The starting design is a 92-residue minibinder set against a bacterial DUF4911 domain-containing protein.

Target sequence: MLYWVVATLPVDLLDLLREKFEEVGIVRFTAAEVEVLGQETESVDGVHAMRVEVAVNEEFLSPALAVLDELSANGNEVNVHVGSLKDARRIRTGEAGSDAI

Starting binder sequence: MRIRAYKDVAEGDDIIEIETDERPFRIEIDPDGQALVLPFDPDVSPDAAGADVLPRLKPTEAEPDEDVLRRAVSSALDDEAVVDEIVAEVLQ

The binder's fourth strand pairs with the target through backbone hydrogen bonds from A35, V37 and P39 to target I91, R89 and K86. L38 and F40 rest against target W4 and L85, while residues 6 to 10 lie along target F29 to A32. All structures and binding outcomes here come from computation, and none from measurement. Residues belong to the binder unless labelled as the target's.

Note on E11N: it improves predicted affinity over the starting design. This loop position trades a salt bridge with target R18 for a hydrogen bond to the backbone of target F29. Nearby, D8 gains a bond to the backbone of target A31, suggesting that the shorter, neutral side chain lets the loop settle closer. This candidate becomes the running best.

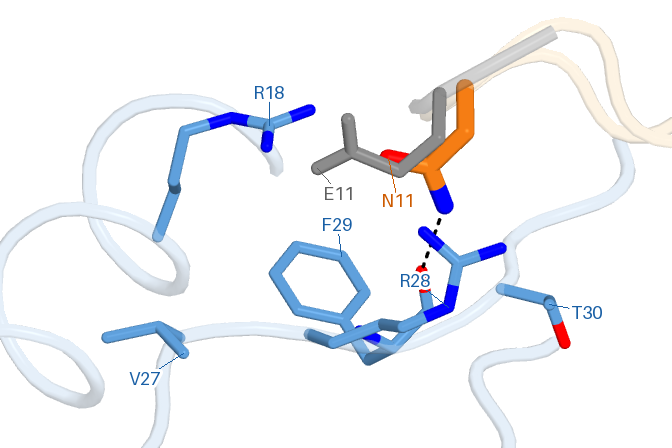
E11N beside target R18 and F29, with the old side chain gray, the new one orange and target residues blue. Dashes in these pictures mark polar contacts in a single prediction; the text goes by what most predictions agree on, which may be fewer bonds.

The D13A, R23V, E28V, L36V form is predicted to perform worse than the running best. A13 gives up a salt bridge to target R28, V23 leaves target K86, and V36 keeps target R90 but no longer reaches target A100. These losses may outweigh V28's closer fit against target T30, though no single substitution can be blamed.

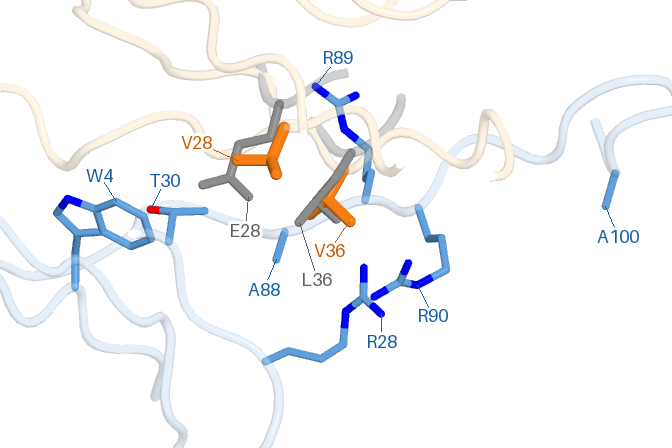
L36V and E28V near target T30, R90 and A100.

Consequence of A10D: greatly weakened binding in the model. The loop alanine nestles against target F29 and T30, whereas the aspartate candidate cannot be placed reliably. A snug site that suits a methyl group probably cannot accommodate a larger, charged one.

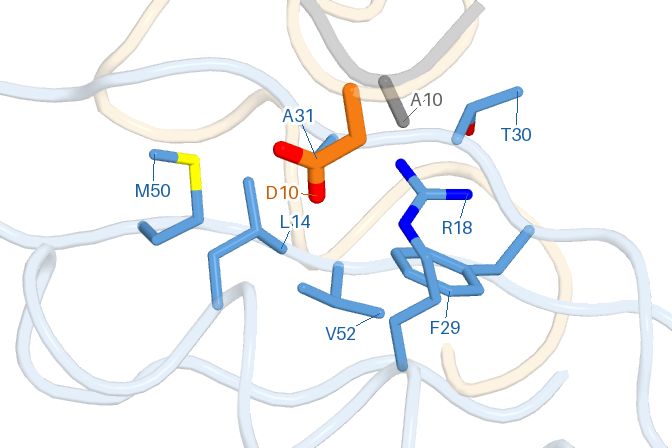
A10D superimposed on the earlier pose, near target R18, F29 and T30.

With L36W, D52H, P55W and R56K, the binder is expected to hold the target less firmly. W36 exchanges target A100 for target R28, W55 adds target R51, and H52 only grazes the surface. K56 keeps its backbone bond to target E35 but loses target L37. The added aromatic bulk brings no net benefit in this combination.

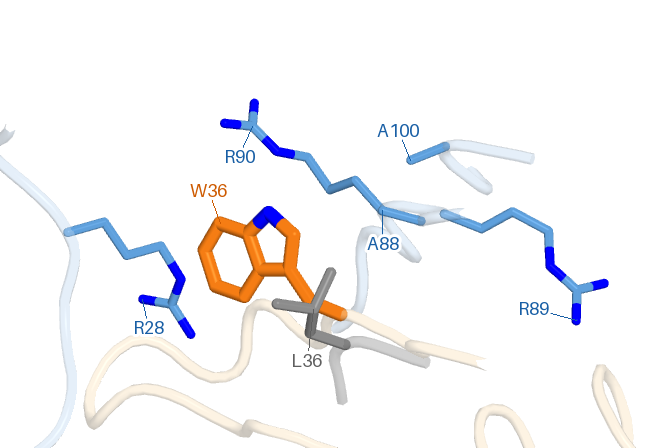
L36W among target R28, R90 and A100.

Note on D13L, R26I, F40G and D41L: together they sharply weaken predicted affinity. No dependable pose emerges. The substitutions remove the side chains that form salt bridges with target R28 and E53, along with the ring that covers target W4 and L85. Any of these losses could matter, and glycine may also loosen the fourth strand.

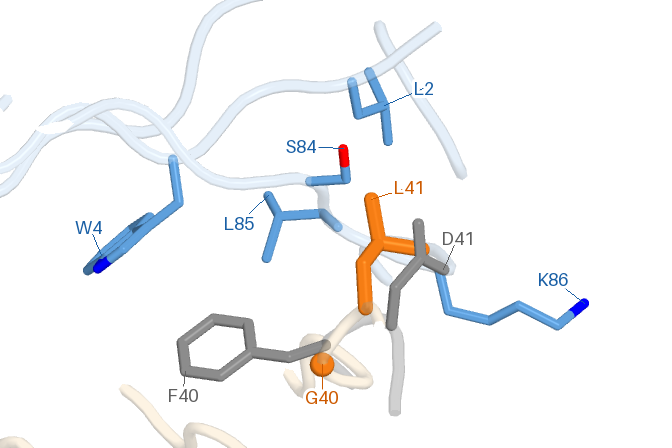
D41L and F40G overlaid on the earlier pose, with target W4, S84 and L85.

Against the target, the D8H form is predicted to perform far worse than the running best. D8, on the first strand, touches target T30 and hydrogen-bonds to the backbone of target A31. With histidine, the binder's placement becomes uncertain, perhaps because a ring cannot reproduce the small carboxylate's fit against the backbone.

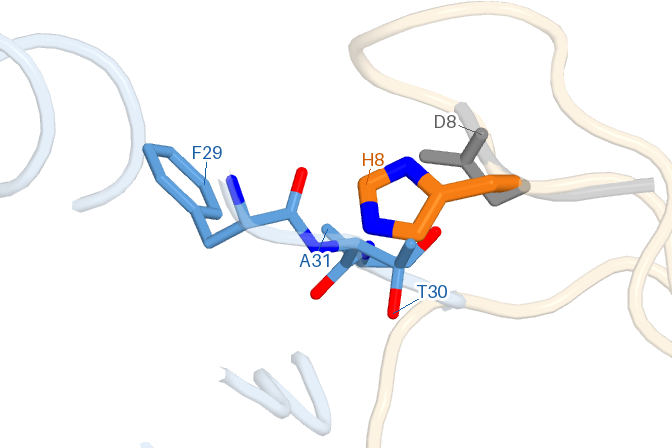
D8H overlaid on the earlier pose, beside target T30 and A31.

Consequence of R71K: essentially preserved binding in the model. Either side chain reaches from the helix to target I91, presumably through its hydrocarbon stem, and the charge is unchanged. The running best keeps R71.

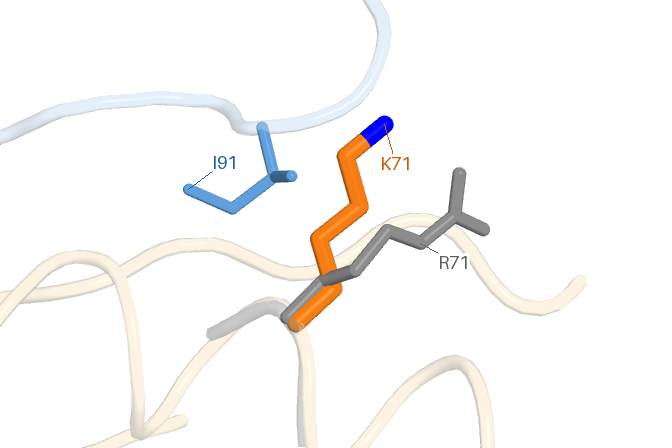
R71K next to target I91.

With V37Q, the binder is expected to hold the target far less firmly. Glutamine retains both the backbone bond to target R89 and the contact with target I91, but further along D41 loses its backbone pairing with target S84. A likely explanation is that valine, branched and nonpolar, supports the strand and suits the neighbouring isoleucine better than a flexible amide does.

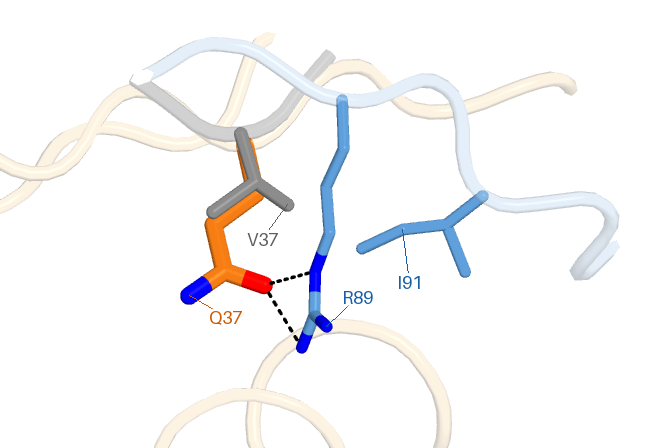
V37Q beside target R89 and I91.

Note on P39I: it improves predicted affinity. Both residues touch target K86 and D87 and make backbone bonds to them, so the local contacts do not explain the gain. Isoleucine may favor strand geometry more than proline does. P39I joins E11N in the running best.

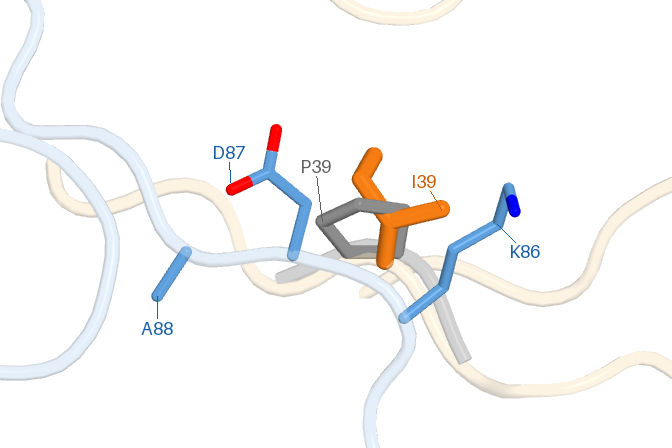
P39I alongside target K86, D87 and A88.

The N11D, E17K, I39V, F40M form performs worse than the running best in the prediction. K17 turns a like-charge encounter with target E53 into a salt bridge, but sits near positive target R51. V39 and M40 keep their predecessors' partners. The cost may lie in the loop, where D11 loses the bond to target F29 and V9 loses its pairing with target A31.

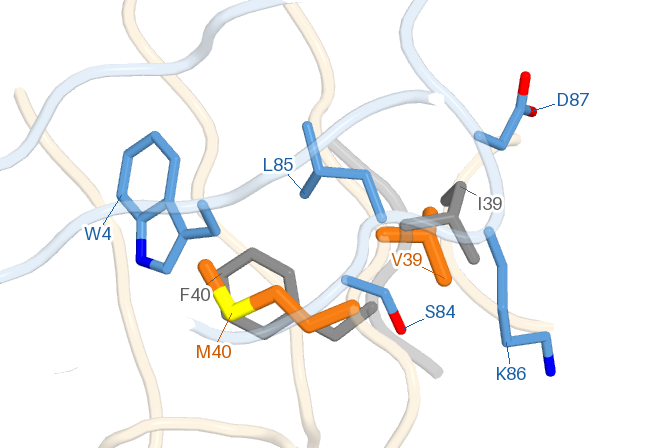
I39V and F40M near target W4, L85, K86 and D87.

Consequence of L54N: about the same predicted binding. Leucine on the fifth strand only brushes target V34, while asparagine pairs through its backbone with target E35 and touches target L37. R56 loses a backbone bond to target E33, possibly offsetting the gain. The running best is unchanged.

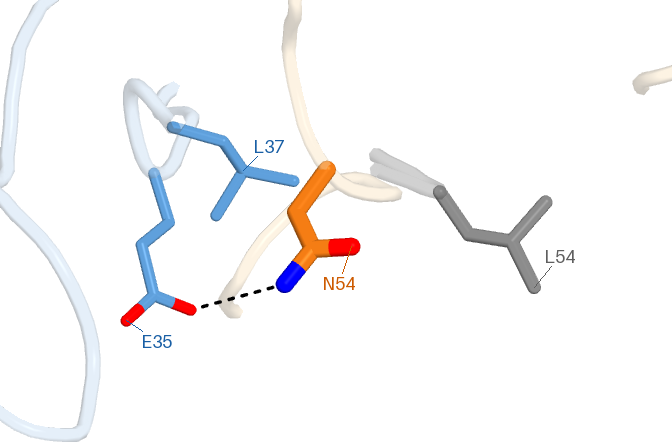
L54N near target E35 and L37, with the old binder superimposed on the new pose.

With Q34R, A35R, I39L and P55L, the binder is expected to hold the target far less firmly. The model finds no convincing arrangement. Q34 had met target R90 and R92, and A35 had paired with target I91, so two new arginines here plausibly bring repulsion and crowding. The leucines' effects cannot be separated out.

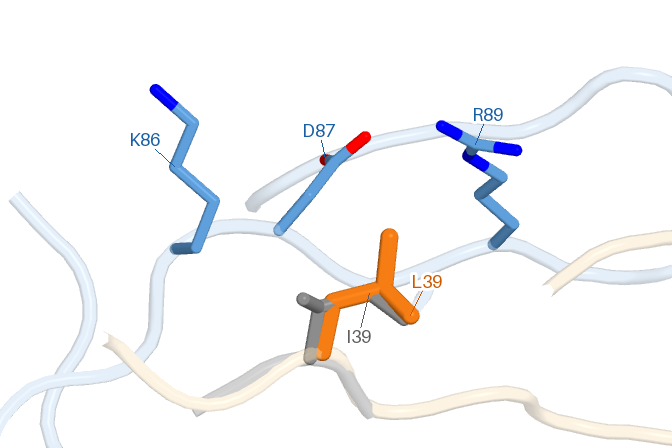
I39L with target K86, D87 and R89.

Note on Y6I, V37W, V44N and A72F: they greatly weaken predicted affinity, and no trustworthy pose remains. Y6I removes the hydroxyl available to bond with target E53, and V44N makes a contact with target G83 and S84 polar. Positions 37 and 72 both adjoin target I91, where two large rings may not fit.

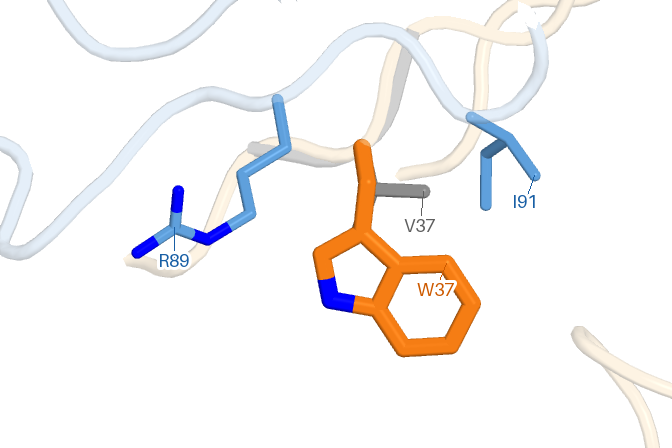
V37W beside target R89 and I91.

Against the target, the L36D form is predicted to perform worse than the running best. Leucine lies against target R90 and A100, whereas aspartate forms salt bridges with target R28 and R90. D32 and G33 also lose backbone bonds to target R92. Charge pairing apparently does not repay the lost nonpolar contact and hydrogen bonds.

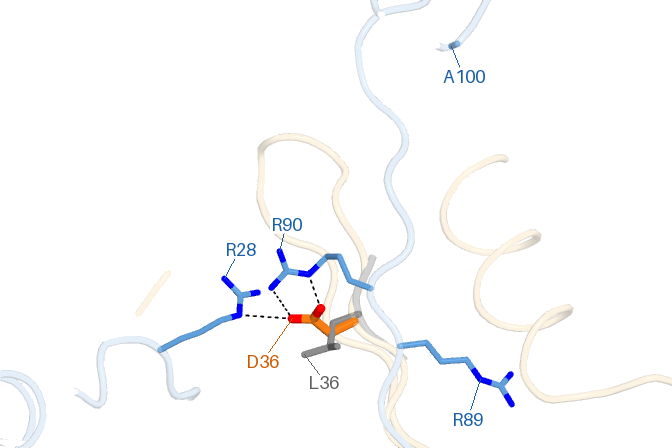
L36D among target R28, R90 and A100.

Consequence of A51E: binding is roughly preserved in the model. The loop alanine only skims target V36 and glutamate finds no lasting partner, so little seems to be at stake. The substitution is not kept.

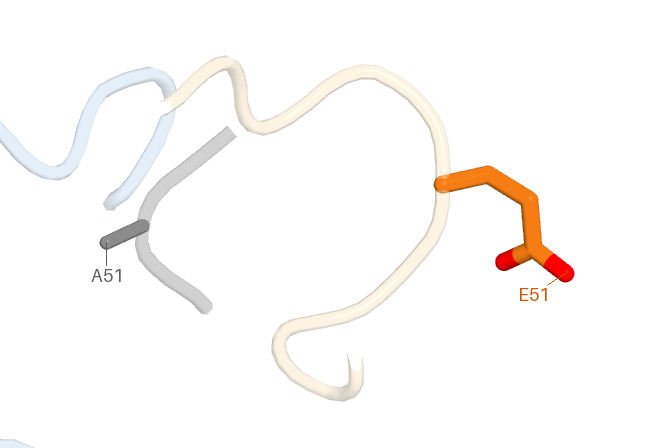
A51E, with the old binder superimposed on the new pose and no target residue near enough to draw.

With Q34D, L54N, L57Y and K58E, the binder is expected to hold the target more firmly. D34 exchanges a hydrogen bond to target R90 for a salt bridge with target R92, and L36 gains target I101. N54 and Y57 make only glancing contacts, and E58 has no steady partner. An acid facing the arginines is a plausible cause, though untested alone. All four substitutions enter the running best.

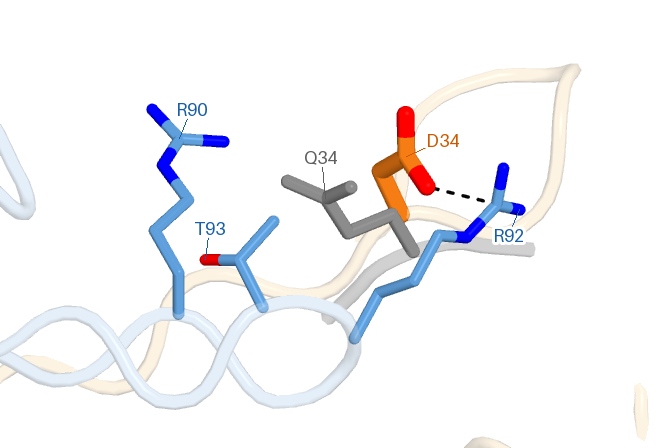
Q34D near target R90, R92 and T93.

Note on A72D: it weakens predicted affinity. The helix alanine lightly touches target I91, but aspartate makes no stable contact. V82, E85 and I86 now meet that isoleucine, and D34 loses its salt bridge, suggesting that the new charge shifts how this region sits.

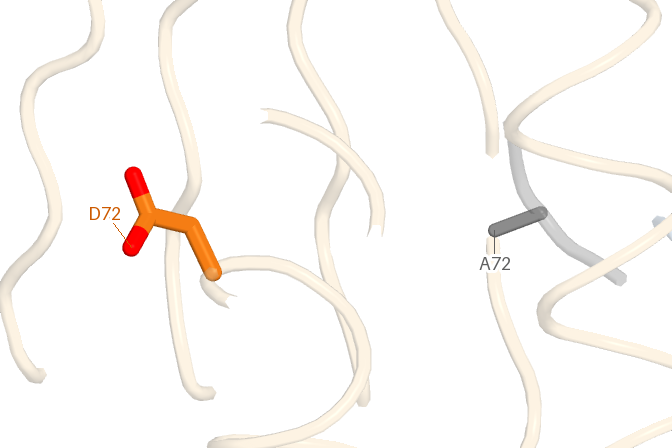
A72D, with the old binder overlaid on the new pose and no target residue within drawing range.

The D52Y form is predicted to perform on a par with the running best. This loop position swaps contact with target L37 for a faint touch on target V36, so the ring appears to add little. D52 stays.

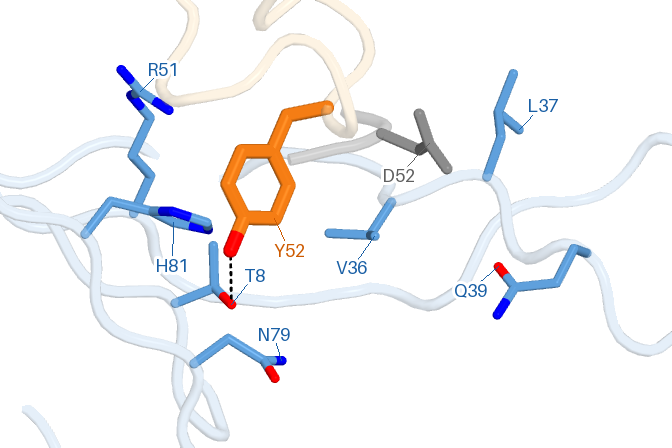
D52Y near target V36 and L37.

The best design overall carries E11N, Q34D, P39I, L54N, L57Y and K58E. Its interface is modelled with confidence, and its predicted binding is far better than the starting design's.

Final binder sequence: MRIRAYKDVANGDDIIEIETDERPFRIEIDPDGDALVLIFDPDVSPDAAGADVNPRYEPTEAEPDEDVLRRAVSSALDDEAVVDEIVAEVLQ

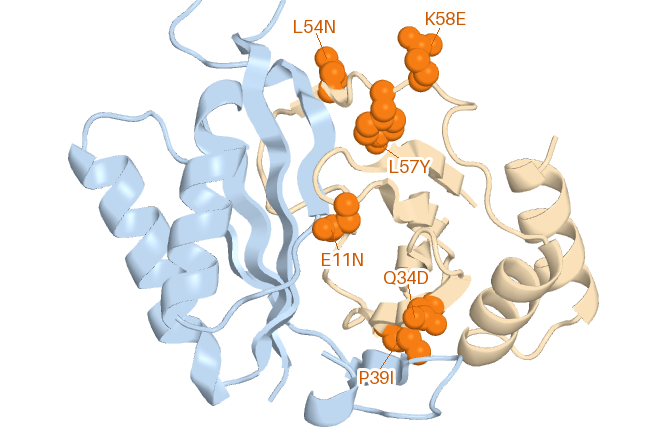
The final complex, with the target pale blue, the binder pale orange and side chains that differ from the start as orange spheres.

The predictions favor a binder whose fourth strand and adjoining loop pair along target S84 to I91, with mostly nonpolar side chains: leucine at 36, valine at 37 and isoleucine at 39. L38 and F40 cover target L85, although neither is tested alone. Aspartate at 34 complements target R92, but its support comes from a group of substitutions.

At the second patch, around target F29 to A31, they favor compact residues that fit against the backbone: aspartate at 8, alanine at 10 and asparagine at 11. Positions 51, 52, 54 and 71 tolerate the single substitutions tried. The changes to avoid are histidine at 8, glutamine at 37, aspartate at 10, 36 or 72, and probably arginines at 34 and 35. On this target, a new salt bridge seems worth having only when the nonpolar contacts and backbone pairing around it survive.